# Mutating a minibinder against a bacterial GIY-YIG nuclease family protein

The target is a GIY-YIG nuclease family protein from bacteria: MSSSTPARTRAEQKRQYREQPRQAGIYLIRNTVSGKLLLGSSMNLHGPLNRHRFMLSIGAHPNRALQDDWRRLGPDAFEFTVAEVVTPQDEEAGPHEDELWLLEQVWIERTSPFGERGYNLHPRIRDA

The starting binder, which is the first template: SMAFLKWLRGVASRMIKRYRRALREVSEGDEEGEANIREILEYLEELSKIVEEELKKMEEEAQ

Predicted structure:
Amino acid sequence: MSSSTPARTRAEQKRQYREQPRQAGIYLIRNTVSGKLLLGSSMNLHGPLNRHRFMLSIGAHPNRALQDDWRRLGPDAFEFTVAEVVTPQDEEAGPHEDELWLLEQVWIERTSPFGERGYNLHPRIRDA
Amino acid sequence: SMAFLKWLRGVASRMIKRYRRALREVSEGDEEGEANIREILEYLEELSKIVEEELKKMEEEAQ
Repeated sequence: MSSSTPARTRAEQKRQYREQPRQAGIYLIRNTVSGKLLLGSSMNLHGPLNRHRFMLSIGAHPNRALQDDWRRLGPDAFEFTVAEVVTPQDEEAGPHEDELWLLEQVWIERTSPFGERGYNLHPRIRDA
Repeated sequence: SMAFLKWLRGVASRMIKRYRRALREVSEGDEEGEANIREILEYLEELSKIVEEELKKMEEEAQ
């Protein structure tokens, strides 16, 4: 039988909740009317998904085509999904950034999220 | 460049190992997950072959 852990304080519970494991991976924002995609990657998927949704909701998203479609069609026309999570199965120390970069290239090749198929632009705003 | 290809070979090799393990561990009945893992593996394995061939050519040219 496993031993019980003493009850944690409210402060400790909030700290644990805020320190949940970060998930690296690929995300998609899909316009369900047109089929257009915005594809991105992040070492912490919660961040960009929340930021995209917030910026679109206040009308300040830097992607003009996406913002225009959001305004015209409304939020219910768009699906926000995690397409893939990069989760280390081993406890090997090492940056997952190079693996995320390659995975993003694979997904770009699979989905071609440019032009009529999507909202991705040639890389101008990406990390430098 | 040879340095970039050697780096890419290493990254691809690590990812192939990880996705092969994930394929063995995918939940029974998760058809979407299994299909996704297999497709990514095919991309990575093909990429790894191309990188190896290019590195061999560059090594021969350096001789």

Structures and outcomes here are all computed, and nothing said about binding has been measured.

1. What happens when the binder takes Arg18→Lys in helix 1 and Glu39→Arg in helix 2? Predicted affinity decreases sharply, and the template is kept. In it, Arg18 forms a salt bridge with target Glu99 and hydrogen-bonds to the backbone of target Thr87, while Glu39 pairs with target Arg110. The mutant has no reliable placement. Lysine may fail to reproduce arginine's hydrogen bonds, but neither mutation is tested alone.

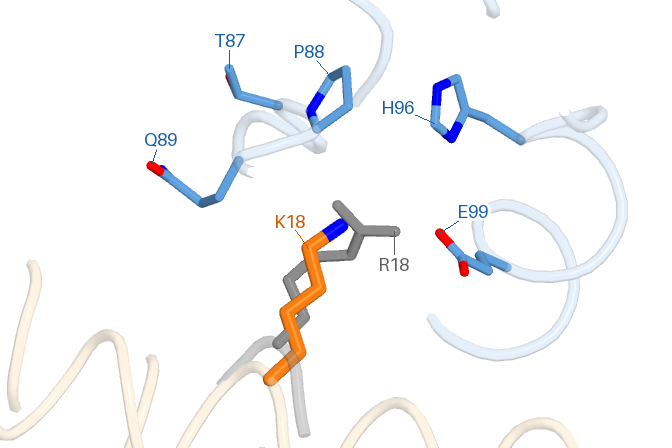
Arg18→Lys overlaid on the template's pose, with the old side chain gray, the new one orange and target residues, including Thr87 and Glu99, blue. The close-ups each come from a single predicted structure, whose polar contacts are dashed; the text goes by what most predictions agree on, which may be fewer bonds.

2. How does the binder fare with Trp7→Leu in helix 1 and Asn36→Asp in helix 2? The modelled interface deteriorates badly, leaving no dependable arrangement. Trp7 normally rests against target Asp98 and Trp101, and Asn36 hydrogen-bonds to target Glu84 and Arg110. Leucine offers less surface, and aspartate probably repels Glu84.

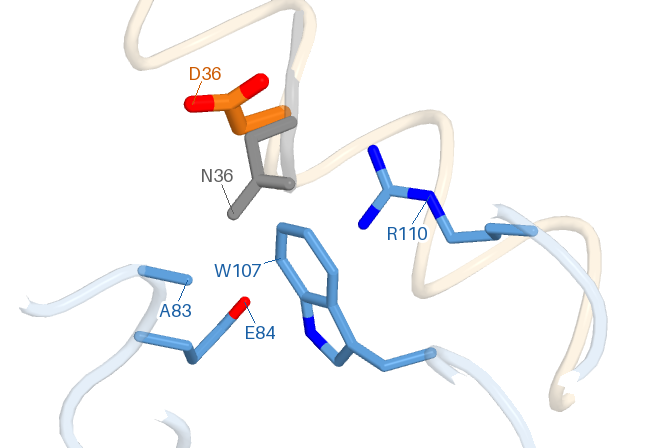
Asn36→Asp in the template's pose, near target Glu84 and Arg110.

3. What follows from Arg21→Lys in helix 1 with Leu47→Gly in helix 2? The modelled interaction gets stronger, and this mutant becomes the template. Lys21 touches Gln89 in a target loop, whereas Arg21 had no lasting partner. Gly47 gives up leucine's contact with target Leu102. Since glycine also tends to weaken helices, the contacts do not readily explain the gain.

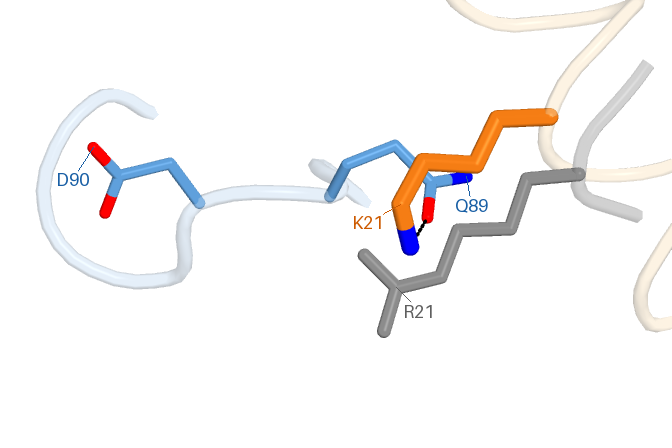
Arg21→Lys beside target Gln89 and Asp90.

4. What do Phe4→Glu in helix 1 and Tyr43→Asp in helix 2 do? They are predicted to destabilize the complex severely. The template sets Phe4 against target Trp101, and Tyr43 against Val106, Glu109 and Arg110 on the target's helix. Trading these rings for acids probably costs packing and adds repulsion from an acidic surface, though the mutant's own contacts are too uncertain to read.

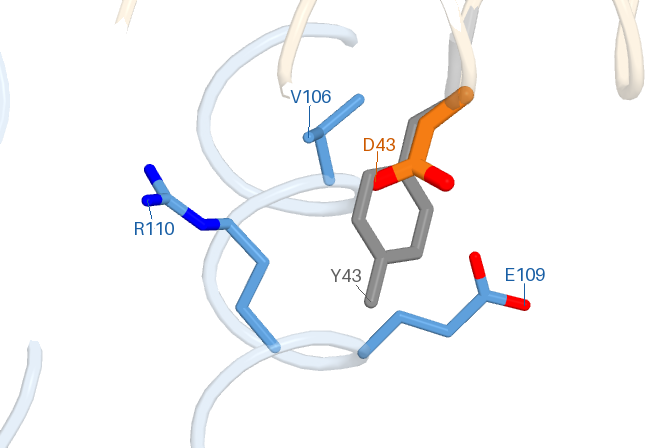
Tyr43→Asp superimposed on the template, facing target Val106, Glu109 and Arg110.

5. What is the effect of Arg14→Glu alone, in helix 1? Predicted affinity decreases steeply, and no convincing complex emerges. The binder's Arg14 forms salt bridges with target Asp98 and Glu99, so reversing its charge likely turns attraction into repulsion.

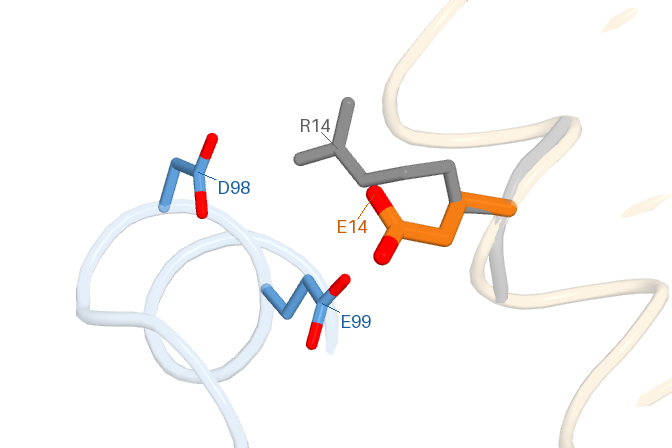
Arg14→Glu in the template's pose, opposite target Asp98 and Glu99.

6. How does Lys21→Leu compare with the template? Predicted affinity is essentially unchanged, and Lys21 stays. Leucine loses the contact with target Gln89, which suggests that this contact contributes little.

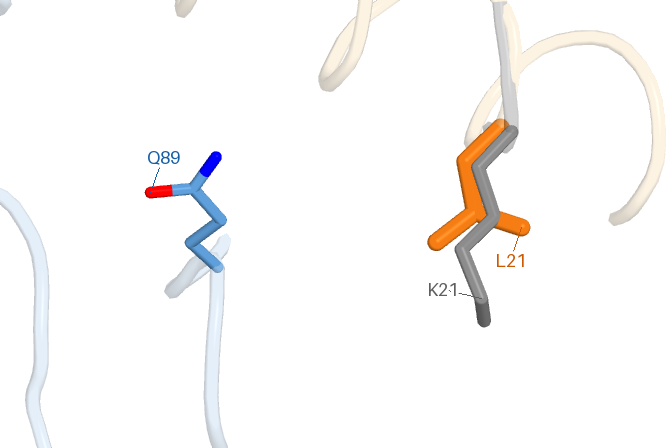
Lys21→Leu next to target Gln89.

7. What comes of Asn36→Arg with Tyr43→Thr? The modelled interaction gets weaker. Arg36 replaces asparagine's hydrogen bonds with a salt bridge to target Glu84 and packing against target Trp107. Thr43 still meets target Val106 but no longer reaches Glu109 or Arg110. Losing the ring may outweigh the new salt bridge, or arginine may itself fit less well.

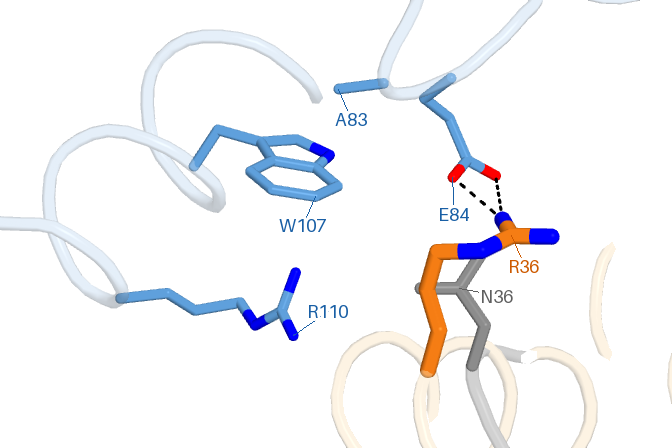
Asn36→Arg among target Glu84, Trp107 and Arg110.

8. What if helix 1 carries Val11→Ala and Arg14→Gly? The modelled interface deteriorates greatly, and the binder cannot be placed with confidence. Val11 ordinarily nestles among target Asp98, Glu99 and Leu102. Alanine would fill less of that space, while glycine removes Arg14's salt bridges and may loosen the helix.

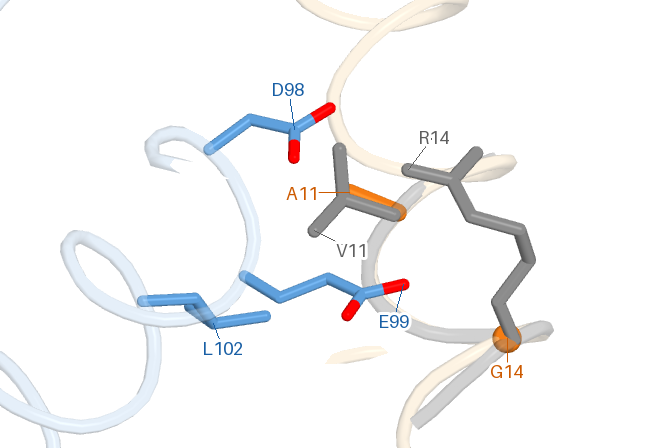
Val11→Ala and Arg14→Gly overlaid on the template, by target Asp98, Glu99 and Leu102.

9. Where do Phe4→Leu and Trp7→Phe lead? The modelled interaction gets much weaker. Leu4 has no lasting partner, Phe7 keeps target Asp98 but loses Trp101, and the binder's Leu8 parts from target Leu102. Hydrophobic character alone seems insufficient here, perhaps because reaching Trp101 takes a large side chain.

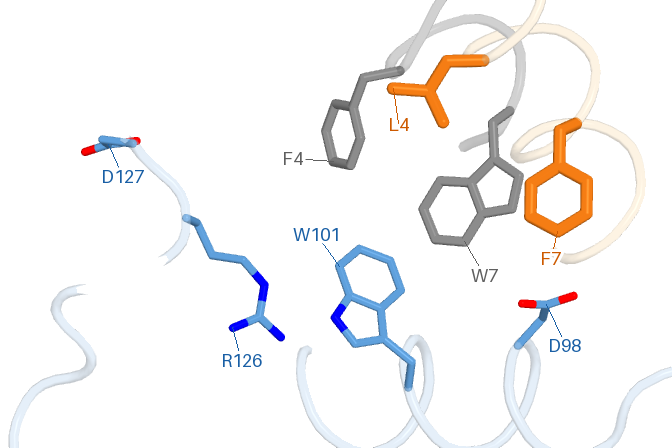
Phe4→Leu and Trp7→Phe near target Asp98 and Trp101.

10. How do Tyr19→Phe in helix 1 and Ile40→Glu in helix 2 affect the design? They bring a large decrease in predicted affinity, with no trustworthy binding mode. Phenylalanine lacks the hydroxyl that hydrogen-bonds to Glu84 on a target strand. Ile40 lies against target Glu84 and Leu103, where a carboxylate would face a like charge and a nonpolar side chain. Either mutation could be responsible.

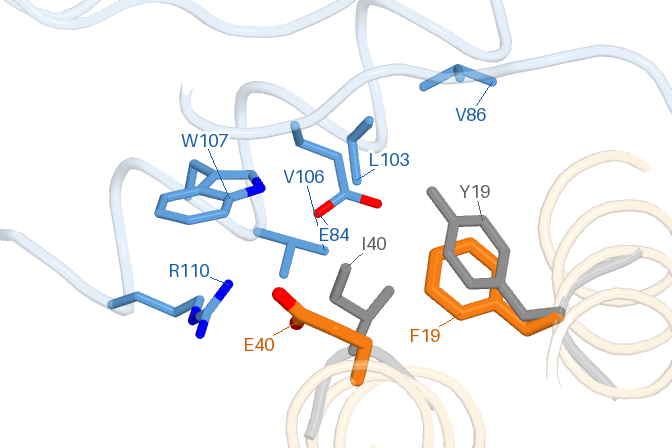
Tyr19→Phe and Ile40→Glu in the template's pose, around target Glu84 and Leu103.

11. What results from Ser1→Arg, at the binder's N-terminus, plus Tyr43→Lys? The pair is predicted to destabilize the complex greatly, leaving its geometry unresolved. Ser1 makes no persistent contact, so suspicion falls on losing the tyrosine that covers target Val106, Glu109 and Arg110.

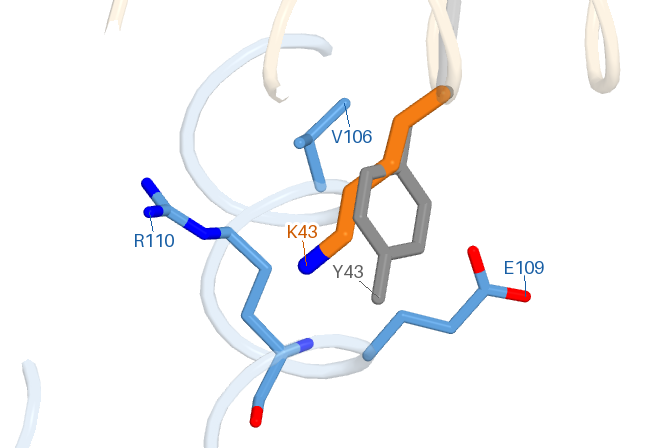
Tyr43→Lys overlaid on the template, beside target Val106, Glu109 and Arg110.

12. What about the adjacent mutations Arg18→Phe and Tyr19→Asn? The modelled interface deteriorates severely, and the binder's position becomes uncertain. Phenylalanine cannot replace Arg18's salt bridge with target Glu99, and asparagine is probably too short to reach target Glu84 as Tyr19 does.

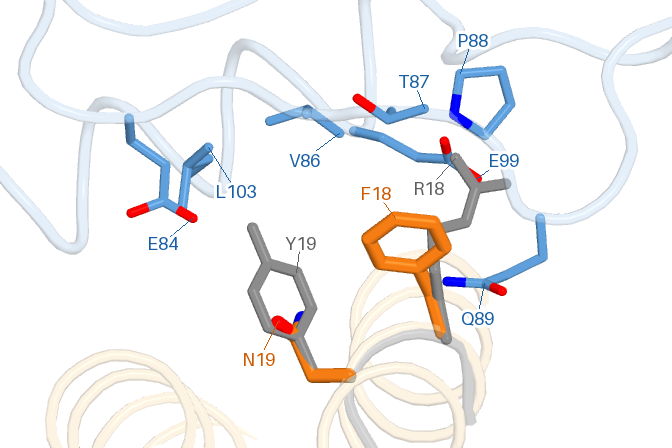
Arg18→Phe and Tyr19→Asn superimposed on the template, near target Glu84, Thr87 and Glu99.

13. How does a mutant with Phe4→Asp and Arg14→Lys behave? Its modelled interaction is far weaker. Asp4 loses the contact with target Trp101, and Lys14 only grazes target Glu99, where arginine bridged to both Asp98 and Glu99. A new hydrogen bond from the binder's Trp7 to Asp98 does not compensate. Position 14 may need arginine's reach as well as its charge, although the other mutation clouds that inference.

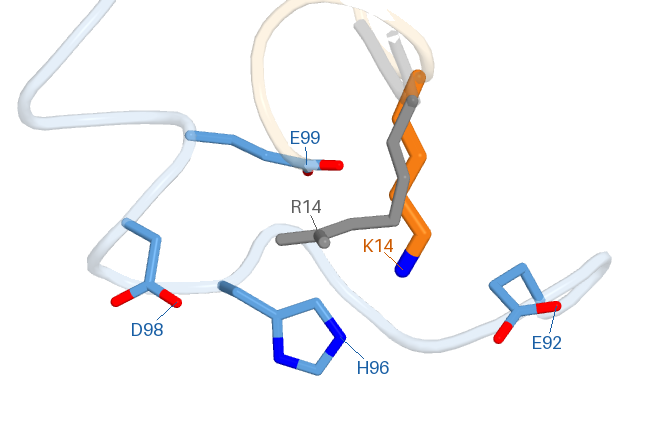
Arg14→Lys facing target Asp98 and Glu99.

14. What happens with Met15→Val in helix 1 and Glu39→Lys? Predicted affinity increases, and both pass into the template. Val15 keeps target Glu99 and Leu103 but releases Leu102, while Lys39 stays against target Arg110 without the salt bridge. Elsewhere, the binder's Tyr19 gains target Leu103 and its Leu8 loses Leu102. The smaller valine may let the binder settle differently, but neither mutation can be credited alone. The old salt bridge appears dispensable.

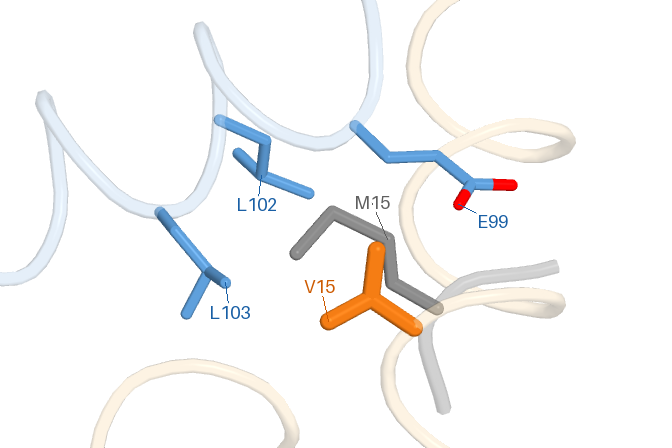
Met15→Val by target Glu99, Leu102 and Leu103.

15. What do Tyr19→Ala and Tyr43→Asp do to this template? Predicted affinity decreases drastically, and no credible docking remains. Alanine cannot supply Tyr19's hydrogen bond to target Glu84 and probably misses target Leu103. Asp43 would put a short acid near target Glu109, where a broad ring used to lie.

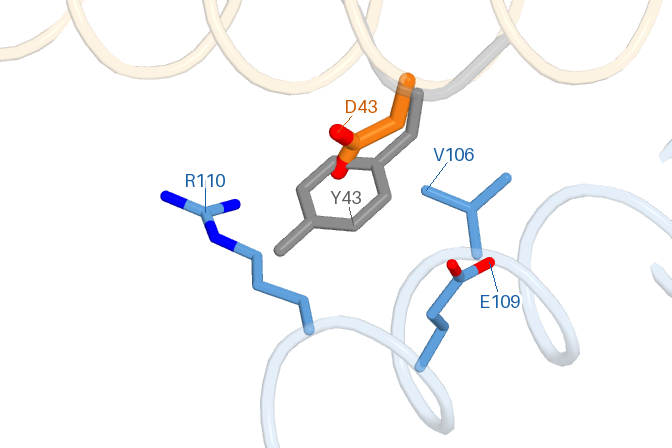
Tyr43→Asp in the template's pose, alongside target Val106, Glu109 and Arg110.

16. And Tyr43→Lys by itself? The modelled interface deteriorates sharply, with no settled placement. Flexible, charged lysine is apparently a poor substitute for a ring spanning target Val106, Glu109 and Arg110. This mutation could therefore account for mutant 11 without Ser1→Arg.

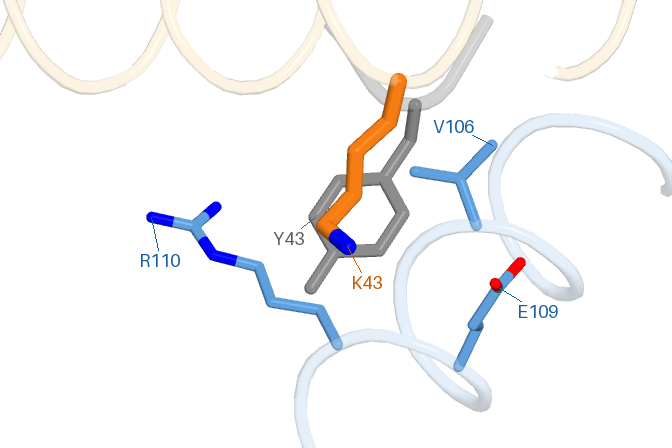
Tyr43→Lys superimposed on the template, opposite target Val106, Glu109 and Arg110.

17. How does the design respond to Leu8→Arg and Val11→Phe in helix 1? They are predicted to destabilize the complex heavily, and its arrangement is left in doubt. Leu8 only brushes target Trp101 and Leu102, whereas Val11 sits against target Asp98, Glu99 and Leu102. Phenylalanine may be too bulky there, though Arg8 could also contribute.

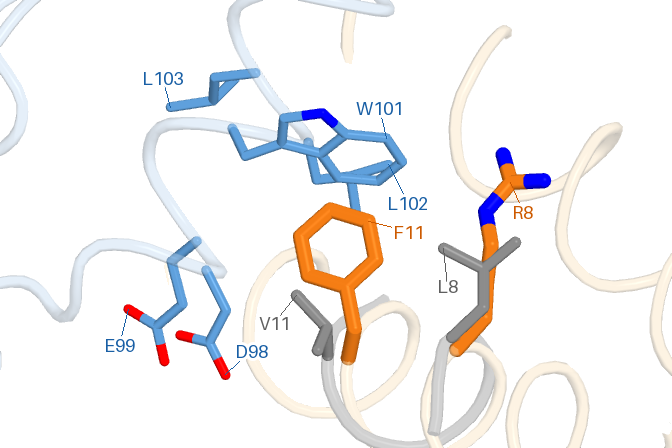
Leu8→Arg and Val11→Phe overlaid on the template, near target Asp98, Trp101 and Leu102.

18. What is the outcome of Trp7→Arg with Arg18→Ser? The modelled interaction gets far weaker, with no reliable fit. Arginine could attract target Asp98, but it lacks the indole that lies against target Trp101. Serine, short and neutral, forfeits the salt bridge with target Glu99.

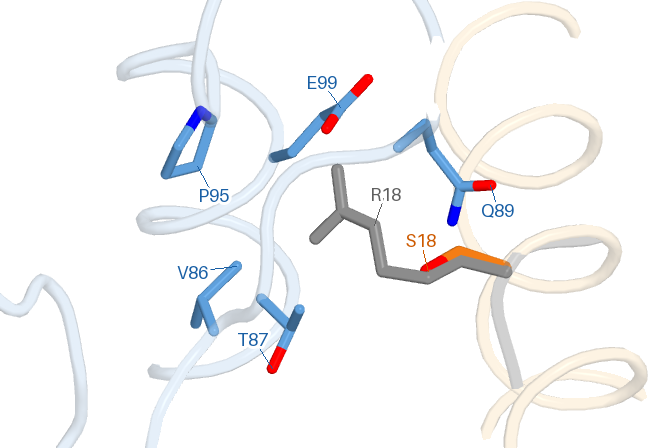
Arg18→Ser in the template's pose, beside target Thr87, Gln89 and Glu99.

19. What does Gly47→Leu do? The modelled interface improves, and the mutation is kept. Leucine again meets target Leu102 and probably steadies helix 2. The binder's Arg18 also gains packing with target Val86 and hydrogen bonds to Thr87 and Gln89, while its Ile40 loses target Trp107. Mutant 3 may thus have improved despite its glycine, perhaps through the removal of Arg21, since lysine and leucine serve about equally there.

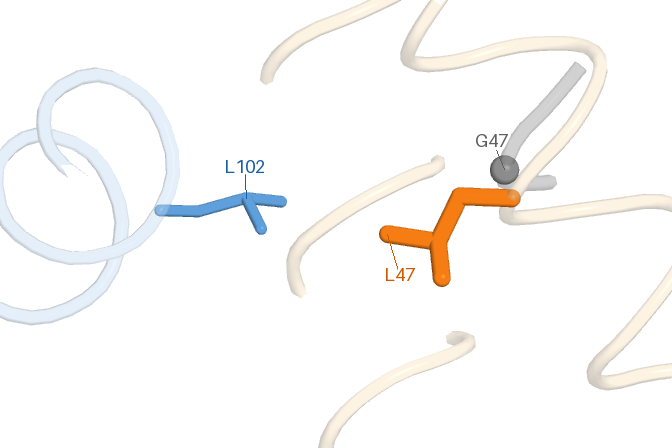
Gly47→Leu next to target Leu102.

The best design is mutant 19, which differs from the start by Met15→Val, Arg21→Lys and Glu39→Lys and has much higher predicted affinity: SMAFLKWLRGVASRVIKRYRKALREVSEGDEEGEANIRKILEYLEELSKIVEEELKKMEEEAQ

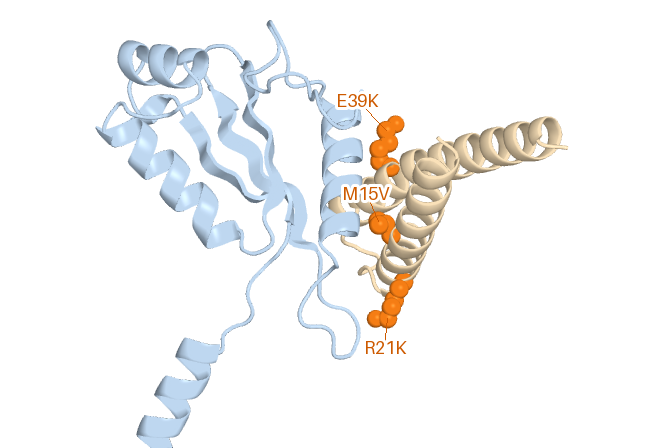
The final complex, with the target pale blue, the binder pale orange and side chains that differ from the start as orange spheres.

The predictions favor a binder that covers the target's helical patch of Leu102, Leu103 and Val106 with aliphatic side chains: compact Val11, along with Ile40, Leu44 and Leu47. Large aromatics flank this core, with Trp7 against target Trp101 and Tyr43 across target Val106, Glu109 and Arg110.

At the target's acidic rim, they favor arginine at binder positions 14 and 18. Both pair with target Glu99 in the final model, and Arg18 also reaches target Glu92 and the Thr87 backbone. Target Glu84 is served by neutral hydrogen-bond donors, the binder's Tyr19 and Asn36. Binder position 21 is tolerant, and valine at 15 is favored together with lysine at 39.

The clearest choices to avoid, each tested alone, are glutamate at binder position 14, lysine at 43 and glycine at 47. Paired mutations also argue, less directly, against replacing the aromatics at 4, 7 and 19, resizing Val11, giving up Arg18, or placing acids at 36, 40 or 43.